The binder covers a patch of helix and an adjoining loop on a winged helix-turn-helix transcriptional regulator from Pseudomonadota. This surface mixes prolines and other nonpolar side chains with charged ones.

The target's sequence is: MNLKEGSLDQTFIALADPTRRAILARLNEGEARVTEIAEPFPISLNSVSKHIRLLERAELVKRERVGREHVLSLNPNGLDEVAAWIEETKSFWLTRFAALDALLKKKKAEGT

The binder, a nanobody, starts as: EVQLVESGGGLVQAGGSLRLSCVASGIGAFLEIMAWYRQPPGNERDWVATITDDGTAYADSVKGRFTVSRDNAKNTLYLQMNSLEPEDTATYYCWDMVRGIWGQGTLVTVSS

The predicted pose of the binder on its target:
């Protein structure tokens, strides 16, 4: 696996916007055309399309042409890198805090 | 874990009004991009209205009659429904578009 900061950065940047997270949540309920995704948002179709391109560039969303229409869906592997980074970082934090707590308890028990 | 609970549904005569509420509760509950959907008997859920920090949007069938609003201090989303028609009969759901969470719904019946 090739884990680069740029790839991880692109995913975090894509997720750091509530409109883009809402688009992902809509696609979690099934694939959709751009016009269907855009319908409930009070922004232009062009603005929604820009958000979708950012999600595609981050490999969170994929596009398939079906006849004259484009259908968007989640990329099932798109969150794998971010999820791995978060789990590793959280595990490391928990281990460090447990070690510090044990050290502080040992120093108290030794007195003086 | 955020939960959404709708209220305010009931039986109303055509031409009447109702105000629906949706309360978000739980740790970290706050409103970002929120929507109302409705499911007429025997049909699929249809989008009704959306509210964001940037504005509101409405389905054509409810424009001028329905108003979506929110009170962020109370974590409450509202739908003011005026000039109700029998075609507005449905179960109304609130939806947190960012979290992808649905409420359990409140029934509105409009009689002629």
């Amino acid at each position: 696996m090739n884990l680069k900061e740029g790839s991880l950065d692109q995913t975090f940047i894509a997720l750091a916007d509530p409109t883009r997270r809402a688009i992902l949540a809509r696609l979690n309920e099934g694939e959709a055309r751009v016009t269907e995704i855009a319908e409930p948002f009070p922004i232009s179709l062009n603005s929604v399309s820009k958000h979708i391109r950012l999600l595609e560039r981050a490999e969170l969303v994929k596009r398939e042409r079906v006849g004259r229409e484009h259908v968007l869906s989640l990329n099932p592997n798109g969150l794998d890198e971010v999820a791995a980074w978060i789990e590793e970082t959280k595990s490391f934090w928990l281990t460090r805090f447990a070690a510090l707590d044990a050290l502080l308890k040992k120093k108290k028990a030794e007195g003086t | 874990e955020v939960q959404l609970v709708e209220s305010g549904g009931g039986l109303v005569q055509a031409g009447g009004s109702l105000r629906l509420s949706c309360v978000a509760s739980g740790i970290g509950a706050f409103l970002e991009i929120m929507a109302w959907y409705r499911q007429p008997p025997g049909n699929e859920r249809d989008w009704v209205a959306t509210i964001t920090d940037d504005g509101t949007a409405y389905a054509d069938s409810v424009k001028g009659r329905f108003t979506v609003s929110r009170d962020n201090a109370k974590n409450t989303l509202y739908l003011q429904m005026n000039s109700l028609e029998p075609e507005d009969t449905a179960t109304y759901y609130c939806w947190d578009m960012v979290r992808g969470i649905w409420g359990q719904g409140t029934l509105v019946t409009v009689s002629s």

Numbering is sequential along each chain rather than by an antibody scheme. Every structure here, and every gain, loss or tie, is computed rather than measured.

At the outset, the binder's Glu32, Ile33 and Val98 meet the helical patch around the target's Pro18 and Arg21, while its Trp47, Thr50, Thr52, Ala57 and Met97 cover the target's Glu39 to Pro42. Each variant is compared with the reference, the best design so far.

Would the T56L+V98Q variant hurt the binder's grip on the target? No, it is predicted to improve it, and it becomes the reference. In CDR3, Gln98 keeps valine's contacts with the target's Pro18 and Arg21 and adds a hydrogen bond to Arg21, although the binder's Glu32 loses its salt bridge there. Position 56 in CDR2 only grazes the target's Pro42 either way. The new bond may help, but neither mutation is tested alone.

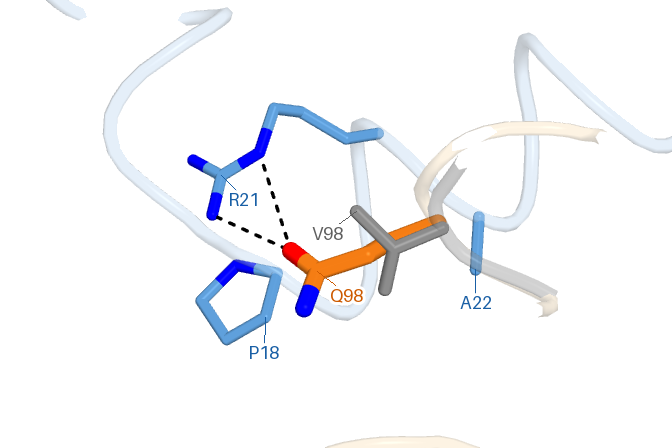
V98Q is shown near the target's Pro18, Arg21 and Ala22, with the old side chain gray, the new one orange and target residues blue. Here and below, any dashes link polar atoms that lie close in one sampled model; the text counts only contacts that most of the models share.

Does the A57S+G100R variant hold on to the target more tightly? Seemingly not; its predicted grip loosens greatly. Ser57 rests against the target's Pro42 as alanine does. In CDR3, Arg100 reaches much further than glycine, forming a salt bridge with the target's Glu29 but also pressing against its Ala25 and Arg26. Repulsion from Arg26 may outweigh both that bridge and the one the binder's Glu32 regains.

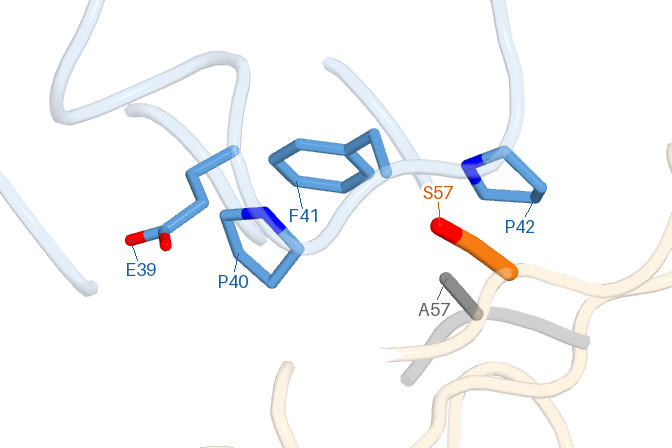
A57S is shown beside the target's Glu39 to Pro42.

Is the T52S+A57K variant expected to bind less well than the reference? No; better binding is predicted, and both mutations carry forward. Lys57 keeps the contact with the target's Pro42 and hydrogen-bonds to the backbone of its Glu39 and Phe41, plausibly because a terminal amine suits exposed carbonyls. The smaller Ser52 draws back from Pro42, and the binder's Asp54 now meets the target's Ile43.

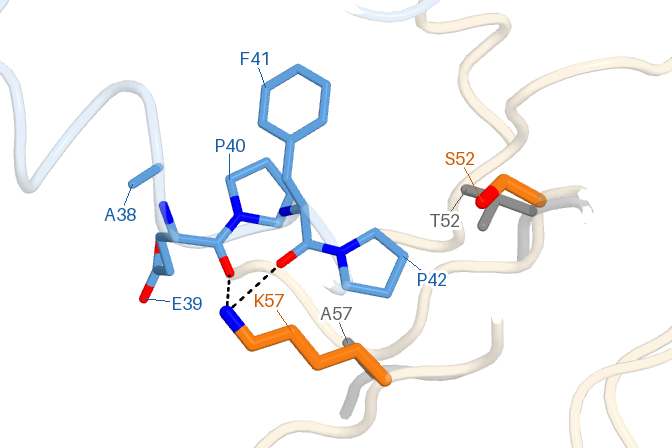
A57K and T52S are shown beside the target's Ala38 to Pro42.

Relative to the reference, is the K57L+Q98E variant a tighter or a looser binder? Far looser, by prediction, and no reliable bound arrangement emerges. Leucine cannot make lysine's backbone bonds, and glutamate puts a charge beside the target's Pro18 and Arg21, but the effect on contacts is unknown.

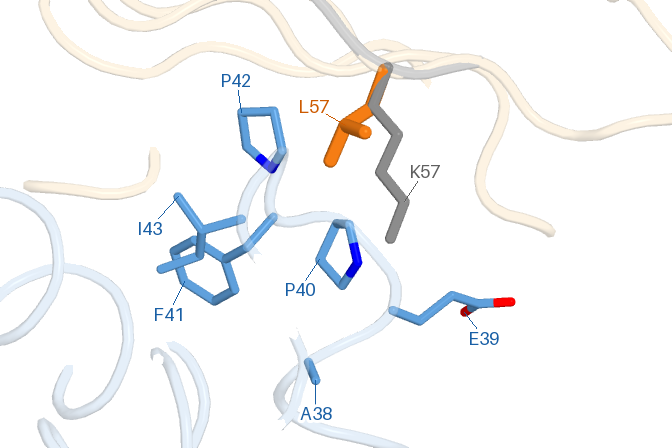
K57L is shown near the target's Ala38 to Ile43, with the variant laid onto the earlier design's pose.

Would the S52R+R99Q variant hurt the binder's grip? Yes, it is predicted to weaken binding sharply. Arg52 gains a hydrogen bond to the target's Thr19 and leans on its Pro42, while Gln99 gives up a faint contact with its Ala25. The binder's Gln98 loses its bond to Arg21, and its Asp54 leaves Ile43, suggesting that the long arginine unsettles the fit.

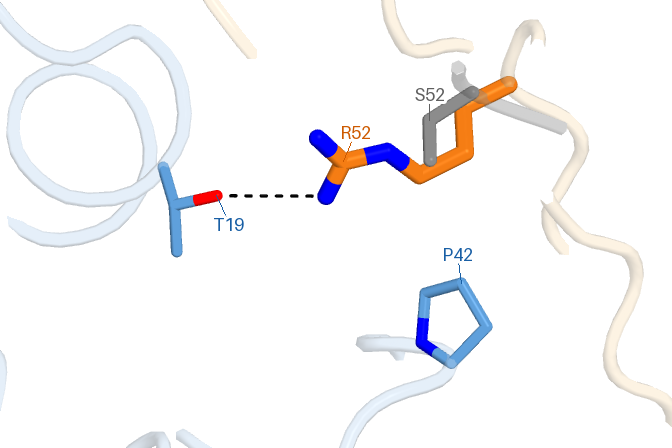
S52R is shown with the target's Thr19 and Pro42.

Does the E32K+G55P variant hold on more tightly? Seemingly not; its modelled grip loosens. In CDR1, Glu32 touches the target's Pro18, whereas Lys32 finds no lasting partner, perhaps repelled by the target's Arg21. Pro55 sits more fully against the target's Pro42 than glycine does, but the binder's Asp54 parts from Ile43.

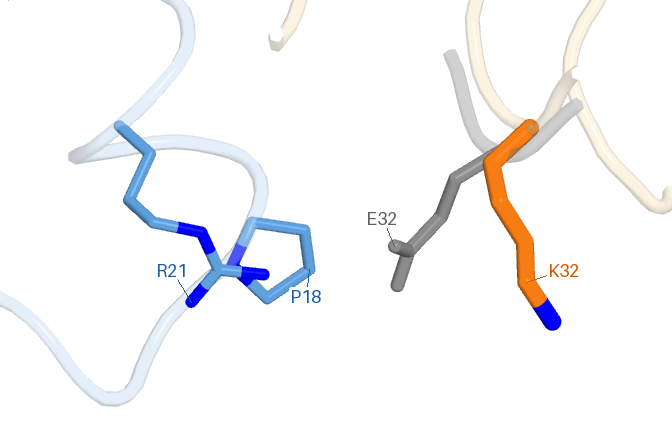
E32K is shown near the target's Pro18 and Arg21.

Is the L56D+K57P variant expected to bind less well? Yes, much weaker binding is predicted. Pro57 still touches the target's Pro42 but cannot donate hydrogen bonds to the backbone nearby. Asp56 makes no stable contact, and the binder's Asp54 again loses Ile43.

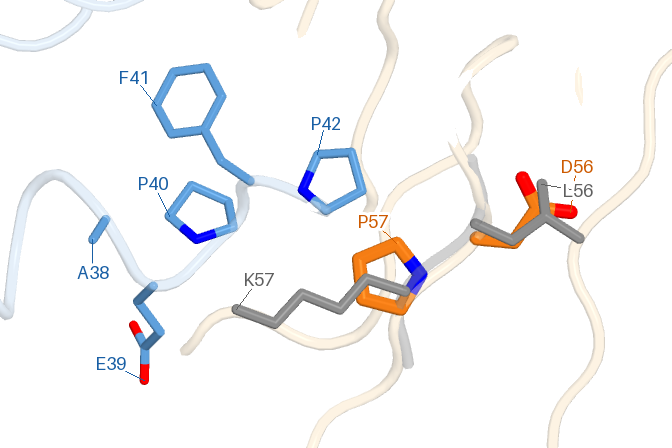
K57P and L56D are shown beside the target's Ala38 to Pro42.

Is the K57F variant a tighter or a looser binder than the reference? Far looser, as computed. Phenylalanine preserves the contact with the target's Pro42, but the bonds to its Glu39 and Phe41 vanish, along with the contact between the binder's Asp54 and Ile43. This lone mutation isolates the value of Lys57 and suggests that nonpolar contact cannot replace its hydrogen bonds.

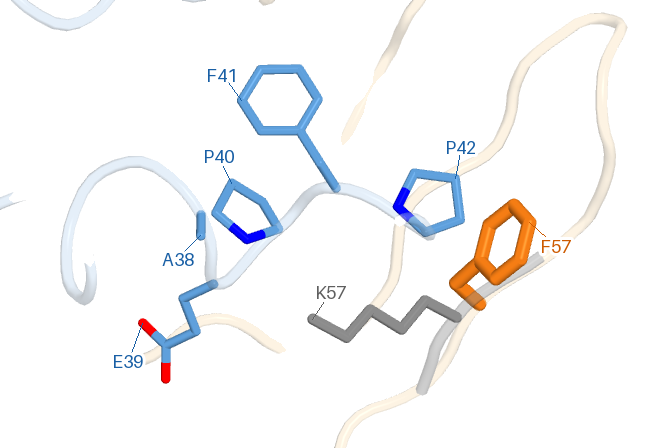
K57F is shown beside the target's Ala38 to Pro42.

Would the G55S+K57R variant hurt the binder's grip? Yes, it is predicted to weaken binding greatly. Arg57 retains lysine's backbone bonds, so their loss cannot be the reason. Ser55 moves against the target's Pro42 and the binder's Asp54 leaves Ile43; the CDR2 loop may need glycine's flexibility, though arginine's shape could also matter.

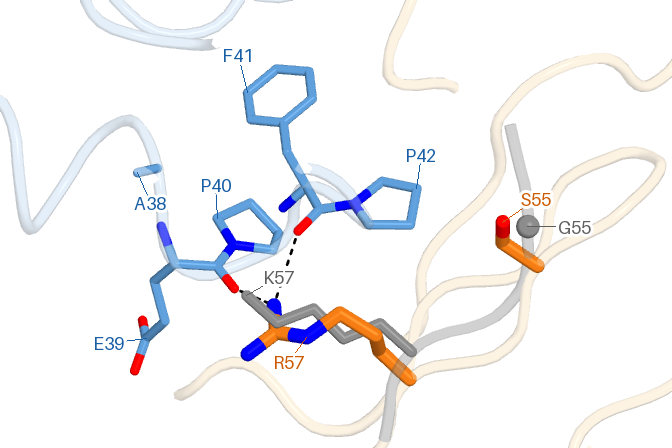
K57R and G55S are shown beside the target's Ala38 to Pro42.

Does the Q98P variant hold on more tightly? Seemingly yes, by prediction, and it becomes the reference. Proline gives up the hydrogen bond to the target's Arg21 and nestles against its Pro18 and Ala22. The binder's Met97 also reaches Ala22, though its Trp95 leaves Glu29. A compact ring that stiffens CDR3 appears to suit this nonpolar spot better than an amide.

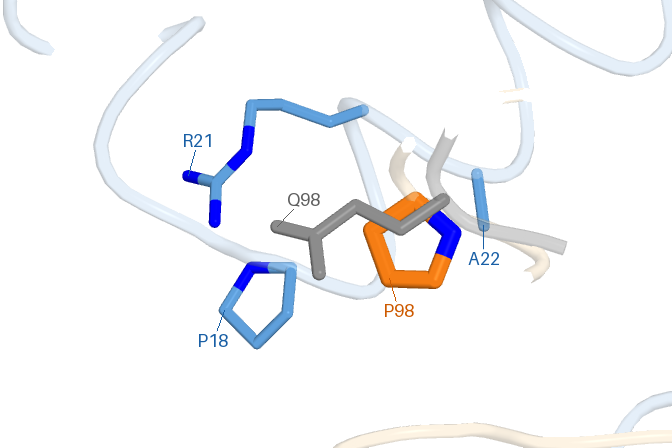
Q98P is shown with the target's Pro18, Arg21 and Ala22.

Is the K57R+P98A variant expected to bind less well? Yes, weaker binding is predicted. Arg57 bonds to the backbone of the target's Glu39 but not Phe41, and Ala98 reaches its Pro18 but not Ala22. Either loss could contribute.

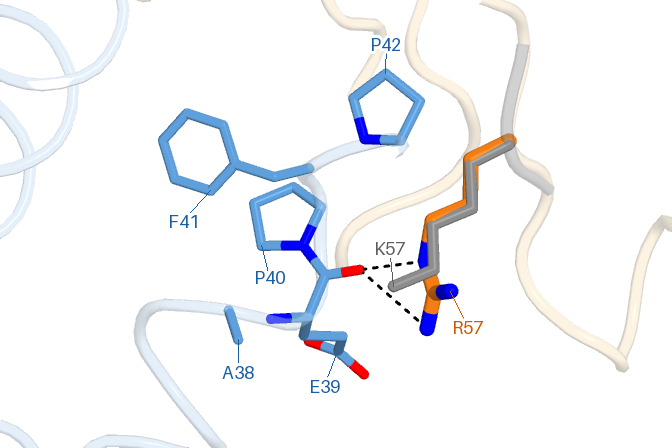
K57R is shown beside the target's Ala38 to Pro42.

Is the E32I variant a tighter or a looser binder? Neither; predicted affinity roughly matches the reference, which stays. In that design Glu32 both touches the target's Pro18 and forms a salt bridge with its Arg21. Isoleucine keeps only the Pro18 contact, so the bridge appears dispensable.

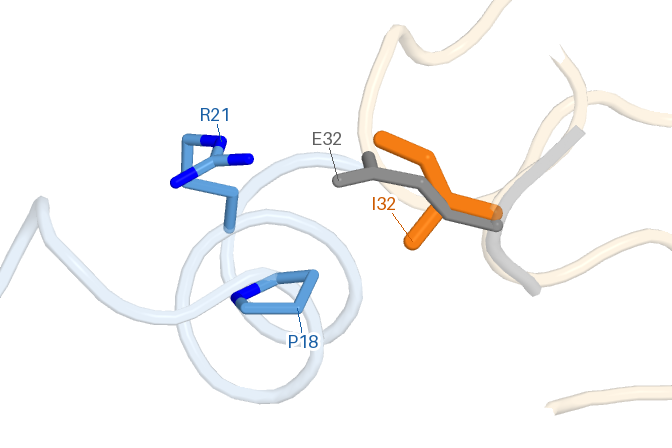
E32I is shown near the target's Pro18 and Arg21.

Would the D54N+P98I variant hurt the binder's grip? Yes, it is expected to weaken binding. Asn54 meets the target's Ile43 just as aspartate does. Ile98 keeps the target's Pro18, but both it and the binder's Met97 miss Ala22, hinting that nonpolar character is not enough without proline's shape.

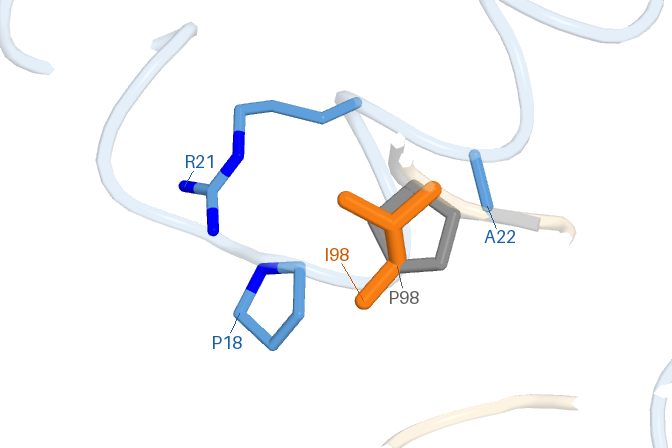
P98I is shown with the target's Pro18, Arg21 and Ala22.

Does the E32F+P98M variant hold on more tightly? Seemingly not; its computed grip is far looser. Phe32 keeps neither of glutamate's contacts, and Met98 lies against the target's Pro18 and Arg21 instead of Pro18 and Ala22. The binder's Met97 also loses Ala22, and its framework Trp102 loses a hydrogen bond to the target's Glu29.

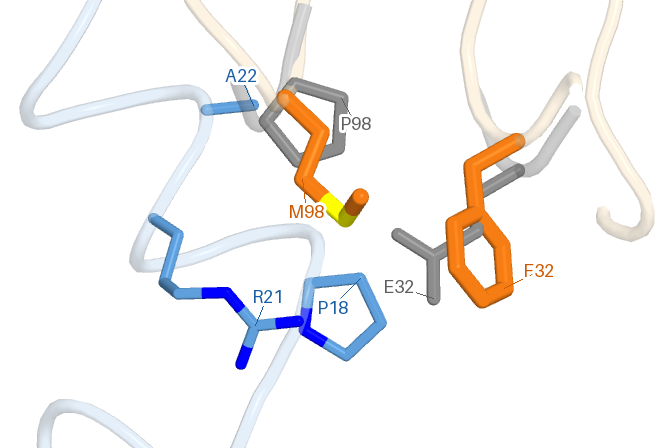
P98M and E32F are shown with the target's Pro18, Arg21 and Ala22.

Is the D54L+K57F variant expected to bind less well? Yes, far weaker binding is predicted. Phe57 touches the target's Phe41 and Pro42 but again forfeits the backbone bonds. Leu54 only brushes the target's Ile43, and the binder's Pro98 slips off Ala22, so greasier side chains bring no evident compensation.

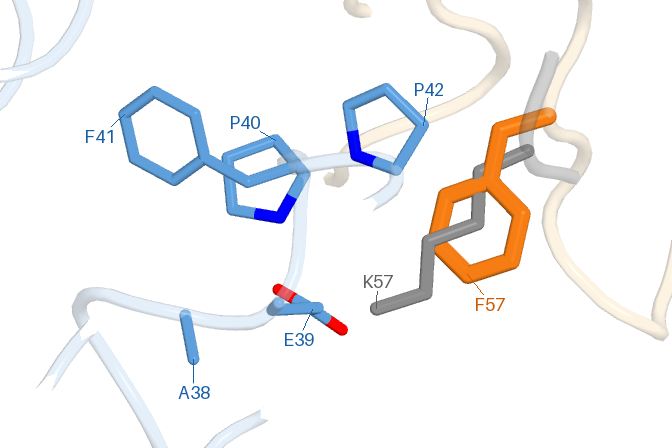
K57F is shown beside the target's Ala38 to Pro42.

Is the L56F+P98S variant a tighter or a looser binder? Looser, by prediction. Phe56 stays as marginal to the target's Pro42 as leucine. Ser98 retains the target's Pro18 but loses Ala22, the likelier cause.

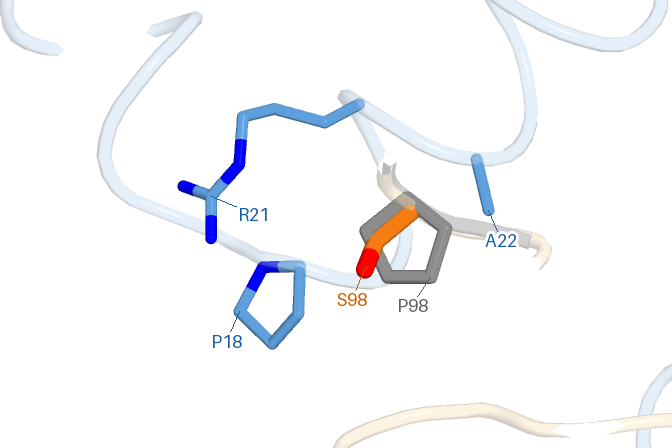
P98S is shown with the target's Pro18, Arg21 and Ala22.

Would the G55L+P98Q variant hurt the binder's grip? Yes, it is predicted to weaken binding. Gln98 restores the hydrogen bond to the target's Arg21 at the expense of the Ala22 contacts, reversing an earlier gain. Leu55 settles against the target's Pro42, and the binder's Asp54 loses Ile43.

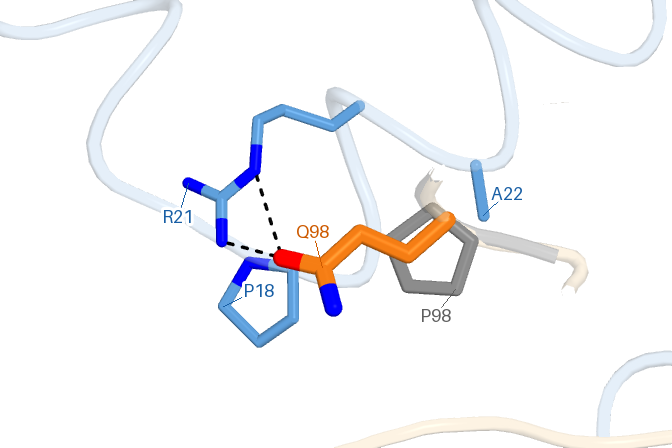
P98Q is shown with the target's Pro18, Arg21 and Ala22.

Does the S52F+P98W variant hold on more tightly? Seemingly not; its predicted grip is far weaker, and its position on the target is uncertain. Large aromatics replace small residues facing the target's Pro42 and Pro18, so crowding is plausible, though no dependable contacts confirm it.

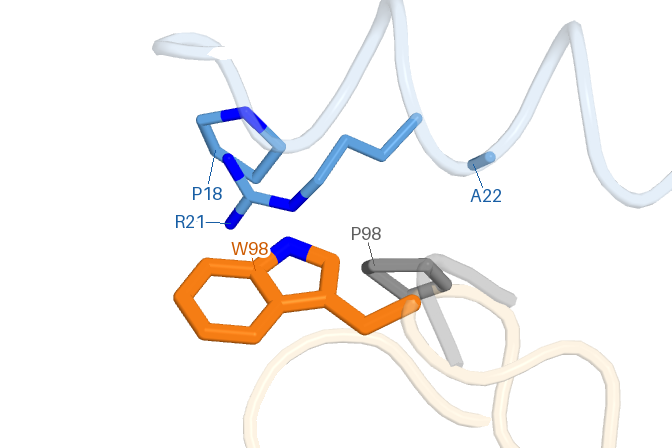
P98W is shown with the target's Pro18, Arg21 and Ala22.

Is the G55I+G100Y variant expected to bind less well? Yes, much weaker binding is predicted. Ile55 meets the target's Pro42, and Tyr100 covers its Ala25 and hydrogen-bonds to its Glu29. Yet the binder's Trp102 loses its own bond to Glu29, and its Asp54 leaves Ile43. The new contacts seem to displace existing ones.

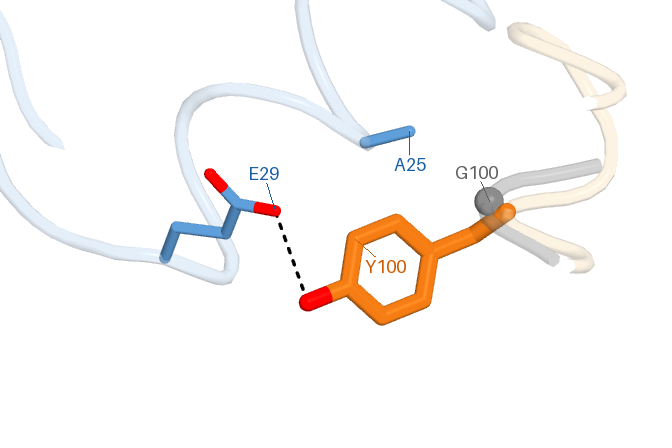
G100Y is shown with the target's Ala25 and Glu29.

The best design overall carries T52S+T56L+A57K+V98P and is predicted to bind far better than the start, with a confidently modelled interface.

Its sequence is: EVQLVESGGGLVQAGGSLRLSCVASGIGAFLEIMAWYRQPPGNERDWVATISDDGLKYADSVKGRFTVSRDNAKNTLYLQMNSLEPEDTATYYCWDMPRGIWGQGTLVTVSS

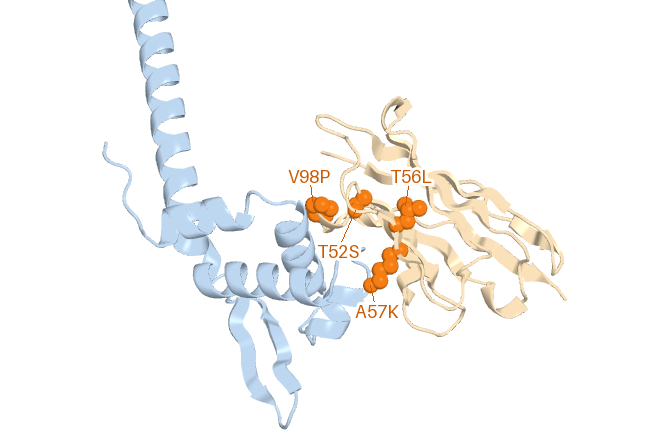
The final complex is shown with the target pale blue, the binder pale orange and the side chains that differ from the start as orange spheres.

The predictions favor a binder with lysine at 57, bonding to the backbone of the target's Glu39 and Phe41, and proline at 98, fitted against its Pro18 and Ala22. Around these, the binder's Ile33, Trp47 and Met97 supply nonpolar contact, Thr50 bonds to the backbone of the target's Pro40, Asp54 meets its Ile43, and Trp102 bonds to its Glu29. Binder position 32 accepts glutamate or isoleucine, both of which touch Pro18.

The predictions also favor a small residue at binder position 52 and glycine at 55 and 100, although these are only ever changed alongside other mutations. They argue against nonpolar replacements at 57, bulk at 98, positive charge near the target's Arg21 or Arg26, and new contacts that dislodge those already in place.